# Nanobody edits against a rhodanese domain-containing protein from Veronia

Target sequence: MLLTSNEIVEKAKVRIKEVDAQDFLLNMDKYVVIDVREKNELDDGYIDGSVHIPRGTLEMNILKLLSDTLKVTNIEHQPIMLYCRTGARSALSADALQGMGFKEVYSLAGGFKKWQELDYPTVSKK

Starting nanobody (numbered sequentially along the chain, as is the target): QVQLVETGGGLVQTGGSLRLSCKASGRTSSIRFVGWFRQAPGKERDFVAKIHWELGLPTYADSVKGRFTISRDNASNMVYLLMNNLKPEDTAVYYCAAAAFRYVDGIGGLAEYYWGQGTQVTVSS

Modelled complex:
Amino acid sequence: MLLTSNEIVEKAKVRIKEVDAQDFLLNMDKYVVIDVREKNELDDGYIDGSVHIPRGTLEMNILKLLSDTLKVTNIEHQPIMLYCRTGARSALSADALQGMGFKEVYSLAGGFKKWQELDYPTVSKK
Amino acid sequence: QVQLVETGGGLVQTGGSLRLSCKASGRTSSIRFVGWFRQAPGKERDFVAKIHWELGLPTYADSVKGRFTISRDNASNMVYLLMNNLKPEDTAVYYCAAAAFRYVDGIGGLAEYYWGQGTQVTVSS
């Protein structure tokens, strides 16, 4: 029997940690923030300071980002905040990164949609 | 490069009040938080309060809630810490700190922290 997308997302959410938008806003300086949306979704804005890595290439690029680009010294324990539009793709992403051995991985509950609904700061178009 | 300069420290009696000021200058557009930490003799530097730069939303350590108020003045790049009902255990060097996002080749990244030189607050019995 096939699982629906909602079912696999809810299973991932049981295994991963979600952070609500207000807690994230007040503590953004703690995280490497990764936007896992598709490139065209950024046309409507994004969270300042985020790194864009689409969901489909996340696992292949995350270590290069942390090691080579950002020069993080304790990669396994670096807090990582993942977000997408609603929190579904980022929950799946957090689950995948935990499977790789990352110890401090989080998904933004409600995603960019909730962030915008709360009128929190965004950056438009680079 | 962000520069932070604290003023307003001094000697005060138990129950008294002081207001600390922190002037931010330099590349202030990258600042996302400004806050206060303190270090008592022989102890580690402890968080006191911080304020979200753009939104003005404060966060406080439990030990100072209800007594201290952090605020900022958008026009002057100033951050203030109003300290009321001071106690001897509040005696410390108080440091202003800023968290600024650093970008590598236009790519987002980790916050970088900048510190002031500190200002002494002494609360006598």

All structures and effects described here come from computation, and although plausible, none has been verified by measurement.

## L110W/A111L

L110W/A111L left predicted binding essentially unchanged, and the starting design remained the baseline. In the binder's CDR3, Trp110 exchanged leucine's contact with target Val32 for contacts with Thr69 and Leu70. Leu111 lay against target Asp29, as alanine had.

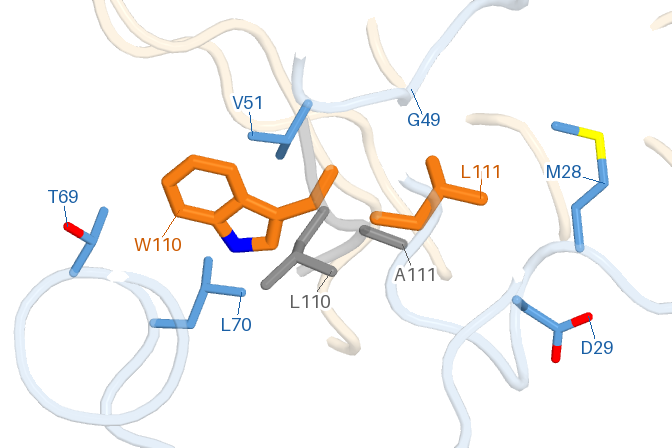
L110W/A111L near target Asp29, Thr69 and Leu70, with the old binder overlaid on the new pose, old side chains gray, new ones orange and target residues blue. Dashes in these pictures mark polar contacts in a single prediction; only those that persist from model to model count as bonds in the text.

## L110F/A111P

L110F/A111P was predicted to boost binding and became the baseline. Binder Phe110 kept target Val32 and also reached Leu70, Val72 and Gln78, a largely hydrophobic patch suited to an aromatic ring. Pro111 stayed against target Asp29 and may have stiffened the loop, so either edit could have contributed.

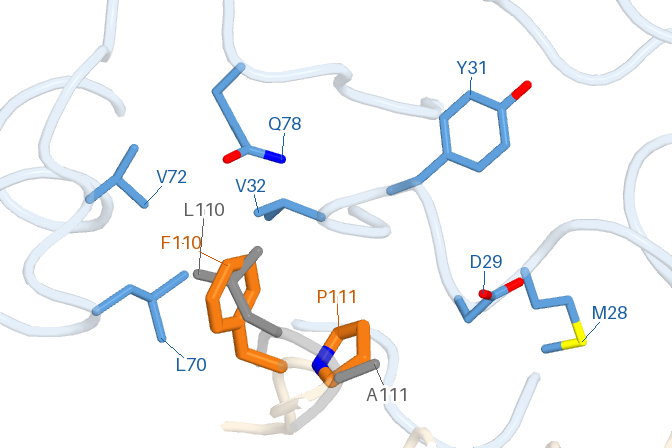
L110F/A111P with target Asp29, Val32, Leu70, Val72 and Gln78.

## R32L/E54Q

R32L/E54Q made little predicted difference and was not kept. Binder position 32, in CDR1, traded a salt bridge with target Asp48 for packing against Met28 and Asp29. In CDR2, Gln54 met target Pro121 more fully than glutamate had, while binder Lys50 lost its hydrogen bond to target Asn27.

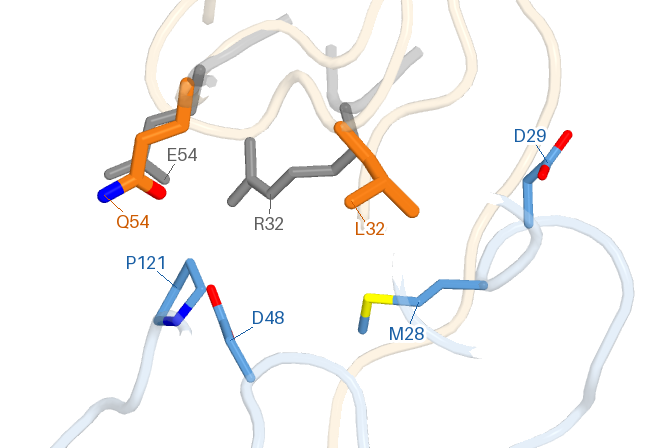
R32L/E54Q with target Met28, Asp29, Asp48 and Pro121.

## R32L/F101L

The R32L/F101L variant was a better predicted binder and became the baseline. Binder Leu32 gave up the Asp48 salt bridge and only grazed target Asp29, while Leu101 retained phenylalanine's contacts with target Asp48 and Gly49. Binder Tyr103 gained packing against Asp48, and Ile107 against target Val51 and Thr69. The smaller residue at 101 may have let CDR3 settle, although it was not tested alone.

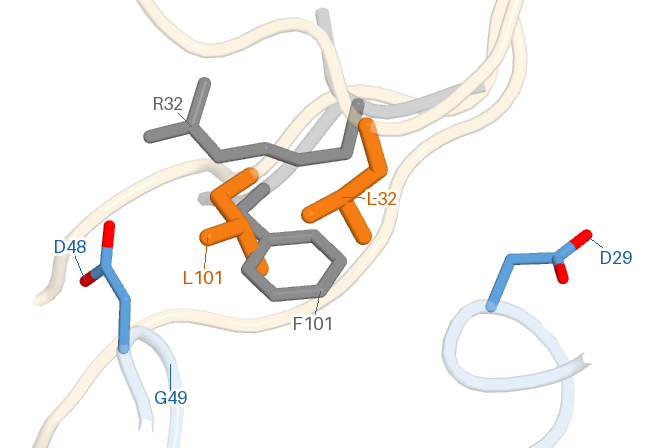
R32L/F101L with target Asp29, Asp48 and Gly49.

## Y103G/I107V

Y103G/I107V was expected to hurt binding and was discarded. Binder Tyr103 had both hydrogen-bonded to and rested against target Asp48, whereas glycine made no stable contact. The shorter Val107 lost target Val51 and only brushed Thr69 and Leu70. Either loss could account for the decline.

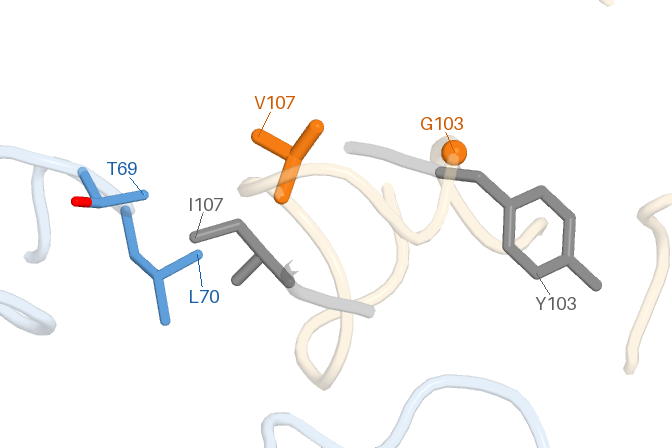
Y103G/I107V near target Thr69 and Leu70, with the old binder overlaid on the new pose.

## T59I/I107W

With T59I/I107W, predicted binding stayed about level, and the baseline stood. Binder Ile59 made fuller contact with target Leu26. Trp107 kept target Val51 and Thr69, added Ile53, Asn61, Lys64 and Leu65, and formed hydrogen bonds to Thr69 and the His52 backbone. The contacts do not explain why this broader interface brought no gain.

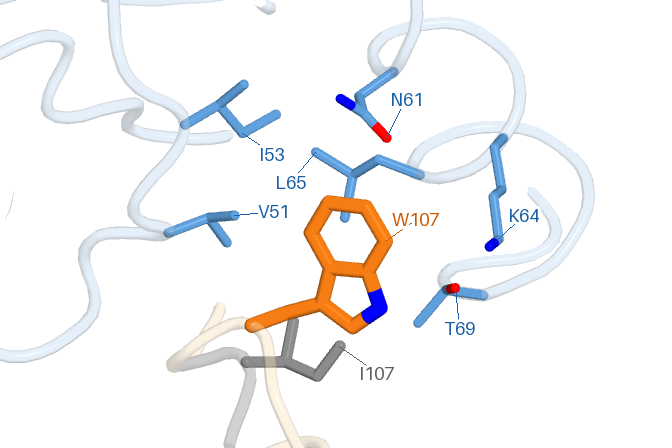
I107W with target Val51, Ile53, Asn61, Lys64, Leu65 and Thr69.

## L32N/F33N

L32N/F33N was predicted to diminish binding sharply and was dropped. The variant could not be placed reliably on the target, so its contacts are unknown. Binder Phe33 had lain against target Leu26 and Asp29, and replacing it and its neighbor with small polar residues probably removed important packing.

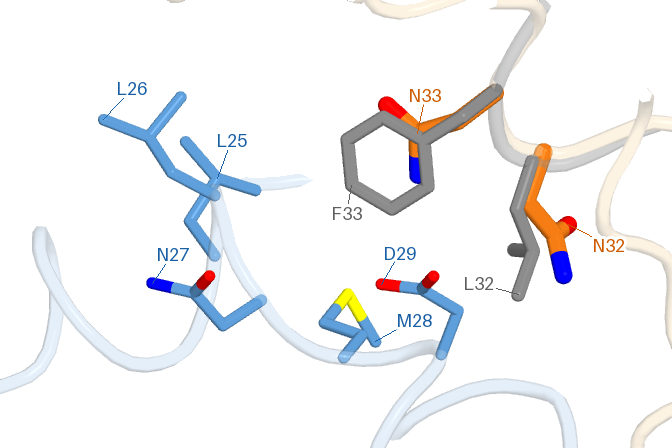
L32N/F33N overlaid on the earlier design's pose, beside target Leu25 through Asp29.

## E54Q/Y113H

E54Q/Y113H was expected to help binding and became the baseline. Binder Gln54 remained against target Pro121. His113 hydrogen-bonded to target Asp29 itself, whereas tyrosine had bonded to its backbone, and binder Lys50 lost its salt bridge to that aspartate. Binder Leu32, Phe33 and Pro111 gained target Met28, Asn27 and Tyr31, respectively. Histidine is a plausible source of the improvement, since E54Q had appeared in a neutral pair, but neither edit was isolated.

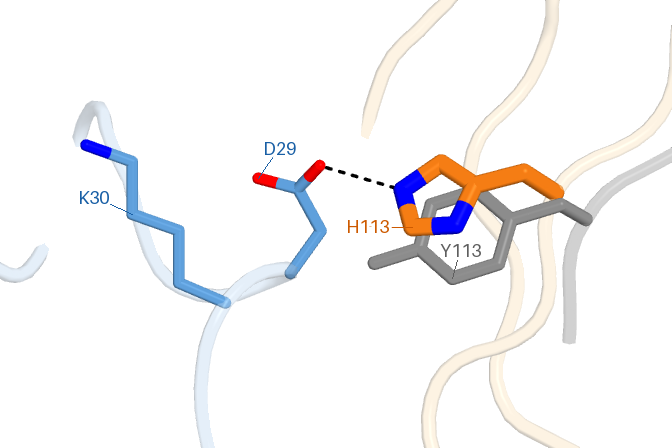
Y113H with target Asp29 and Lys30.

## V104I/F110V

V104I/F110V had no clear effect on predicted binding and was not carried forward. Binder Ile104 sat more fully against target Thr69 and Leu70 than valine had. Val110 lost the ring's contacts with target Val32 and Val72 and touched Leu70 instead. The two changes may have offset each other.

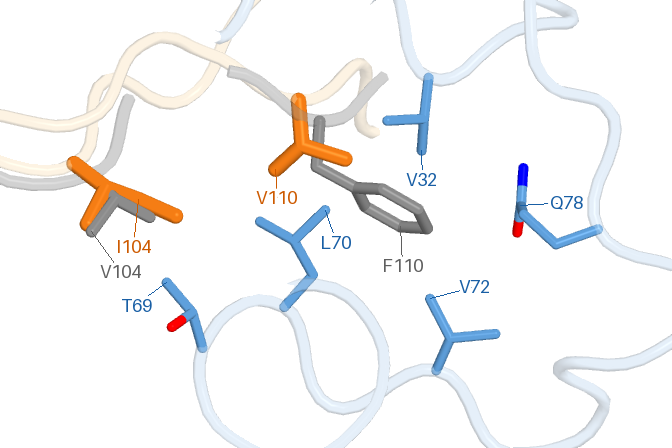
V104I/F110V with target Val32, Thr69, Leu70, Val72 and Gln78.

## L55Y/G108Q

A much poorer predicted binder resulted from L55Y/G108Q, which was discarded. Binder Tyr55 kept target Pro121 but lost Leu25, a natural hydrophobic partner for leucine. Gln108 only skimmed target Ser50 and Val51, and neighboring Gly109 lost its backbone hydrogen bond to target Gly49. A side chain at 108 may have disturbed the loop's shape.

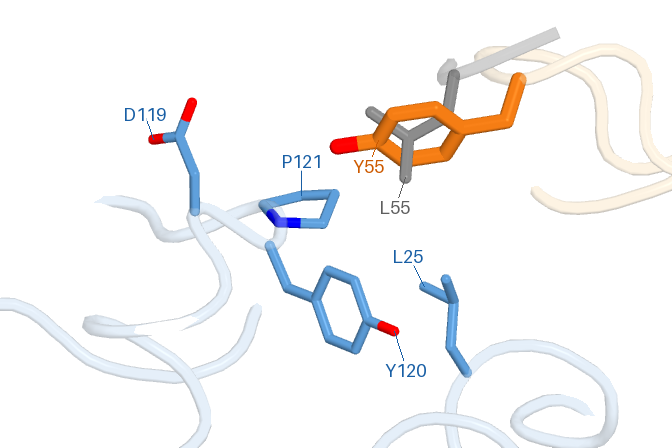
L55Y with target Leu25, Asp119, Tyr120 and Pro121.

## L101Y/Y103G

L101Y/Y103G was expected to hurt binding severely, and the baseline was retained. Binder Tyr101 touched target Asp48 and Gly49, as leucine had, but Gly103 again lost the hydrogen bond and packing with Asp48. Both Y103G variants declined, suggesting that a tyrosine at 101 cannot substitute for the one at 103.

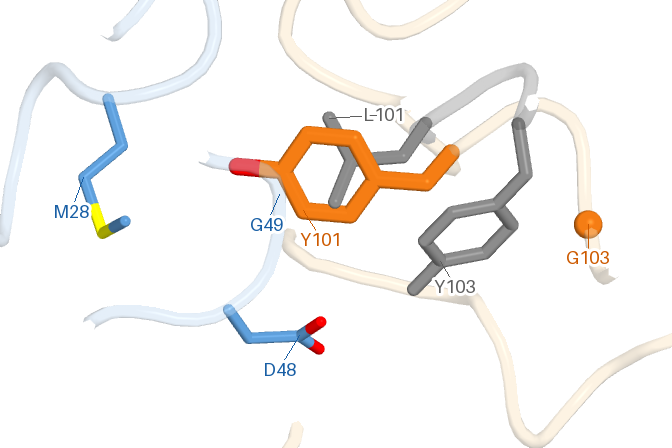
L101Y/Y103G with target Met28, Asp48 and Gly49.

## L32T/L57R

Predicted binding was greatly diminished by L32T/L57R, and the pair was dropped. The binder adopted a different pose. Its Thr32 left target Met28 and Asp29 to hydrogen-bond with Tyr46, while Arg57 formed a salt bridge with target Asp44 in place of leucine's slight contact with Leu25. These polar contacts apparently did not compensate for the earlier arrangement.

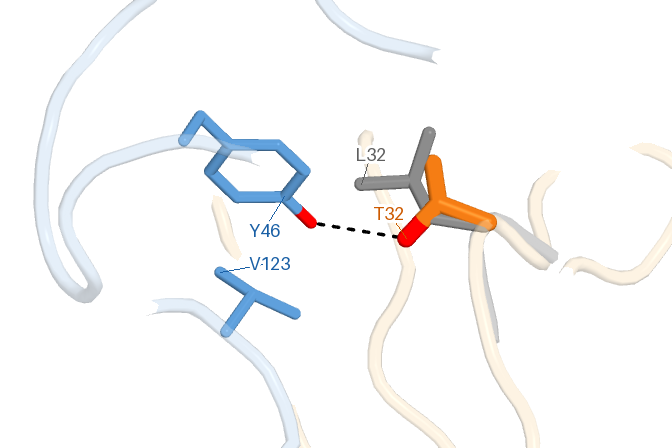
L32T near target Tyr46 and Val123, with the old binder overlaid on the new pose.

## L32F/F33Y

L32F/F33Y gave a poorer predicted binder and was not kept. Binder Phe32 preserved the contacts with target Met28 and Asp29, but Tyr33 lost Leu26 and Asn27, retaining only Asp29. Binder Lys50 and His113 also lost their hydrogen bonds to the target. The added hydroxyl or the bulkier neighbor may have shifted this region.

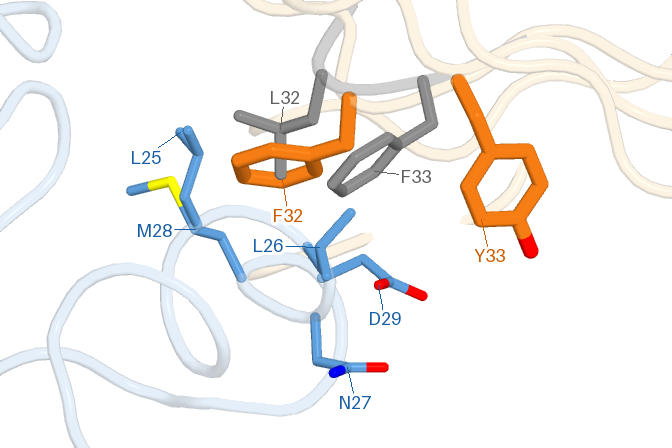
L32F/F33Y with target Leu25 through Asp29.

## F33L/G109S

F33L/G109S was predicted to diminish binding, leaving the baseline in place. Binder Leu33 reached target Asp29 but no longer Leu26 or Asn27. Ser109 replaced glycine's backbone bond to target Gly49 with hydrogen bonds to Asp48 and the backbones of Gly49 and Ser50. These additions may have been outweighed by the loss of the ring at 33.

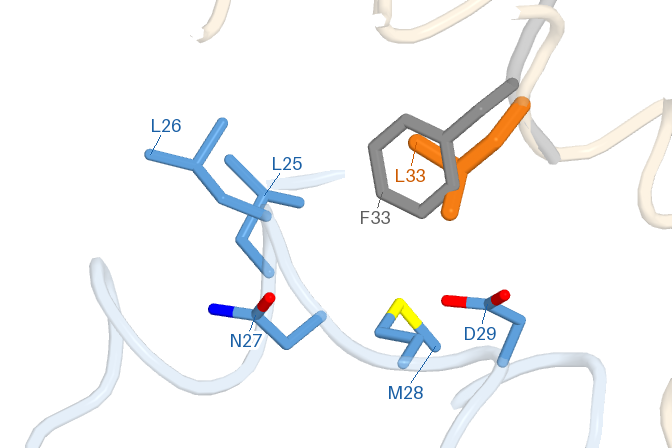
F33L with target Leu25 through Asp29.

## F33P/L101F

The F33P/L101F variant was a far poorer predicted binder and was discarded. Binder Pro33 likewise kept only target Asp29, and proline may also have distorted the backbone. Phe101 still touched target Asp48 and Gly49, but binder Tyr103 lost its packing against Asp48, reversing a gain seen with R32L/F101L.

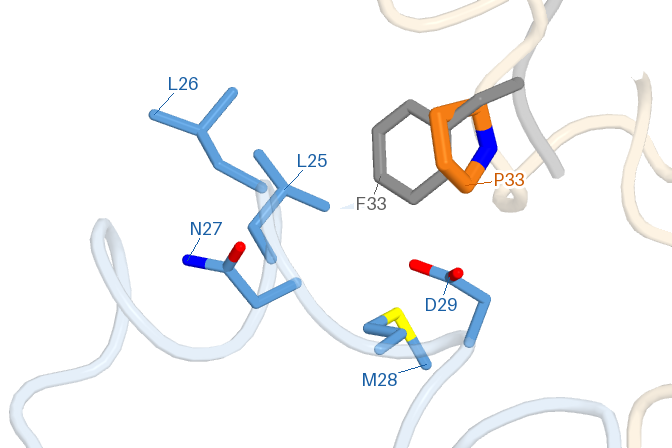
F33P with target Leu25 through Asp29.

## L101I/G108E

L101I/G108E was expected to hurt binding and was not adopted. Binder Ile101 retained target Asp48 and Gly49, while Glu108 lay against target Val51, a poor partner for a charged group. As with glutamine at 108, binder Gly109 lost its backbone bond to Gly49, again suggesting that the loop preferred glycine.

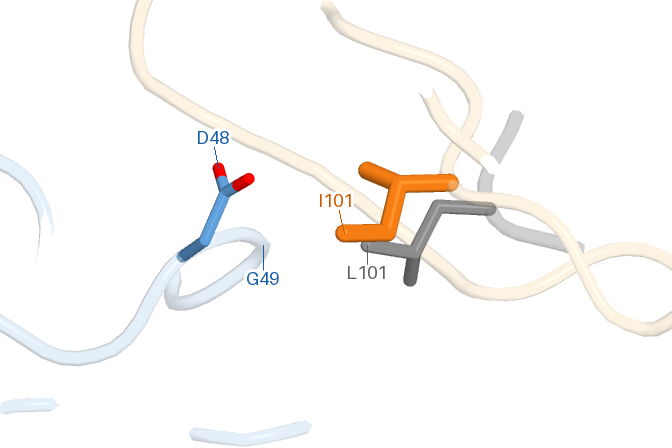
L101I with target Asp48 and Gly49.

## Final design and target preferences

The best design combined R32L/E54Q/F101L/L110F/A111P/Y113H. It was a far better predicted binder than the starting nanobody, with a confidently modelled interface.

Final sequence: QVQLVETGGGLVQTGGSLRLSCKASGRTSSILFVGWFRQAPGKERDFVAKIHWQLGLPTYADSVKGRFTISRDNASNMVYLLMNNLKPEDTAVYYCAAAALRYVDGIGGFPEHYWGQGTQVTVSS

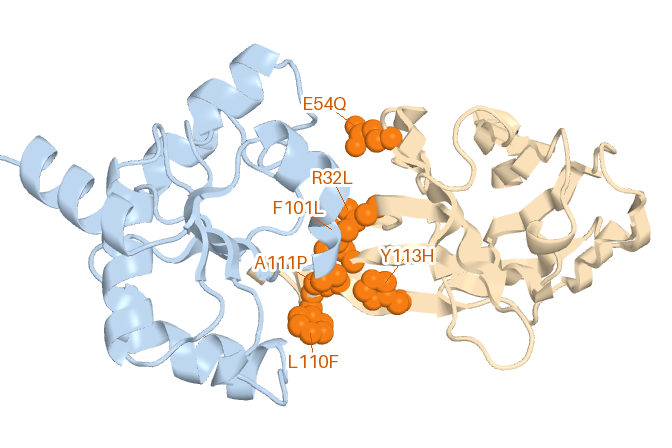
The final complex, with the target pale blue, the binder pale orange and side chains that differ from the start as orange spheres.

Because edits came in pairs, preferences at single positions are inferences. Along target Leu25 through Asp29, the predictions favor binder Phe33, flanked by Leu32, with Leu55 spanning target Leu25 and Pro121. Polar support comes from binder Lys50, bonding to the Leu26 backbone, and His113, bonding to Asp29.

At target Asp48 and Gly49, they favor binder Leu101, a tyrosine at 103 that both packs and hydrogen-bonds, and glycines at 108 and 109. The target's Val51 and Thr69 suit a sizable hydrophobic residue at 107, either isoleucine or tryptophan. Its Val32 and Val72 suit Phe110, with Pro111 beside target Asp29 and Tyr31.

The predictions argue against replacing binder Phe33, reducing Tyr103 to glycine, placing small polar residues at 32 or adding long polar side chains at 108. Extra contacts or hydrogen bonds did not by themselves ensure better predicted binding.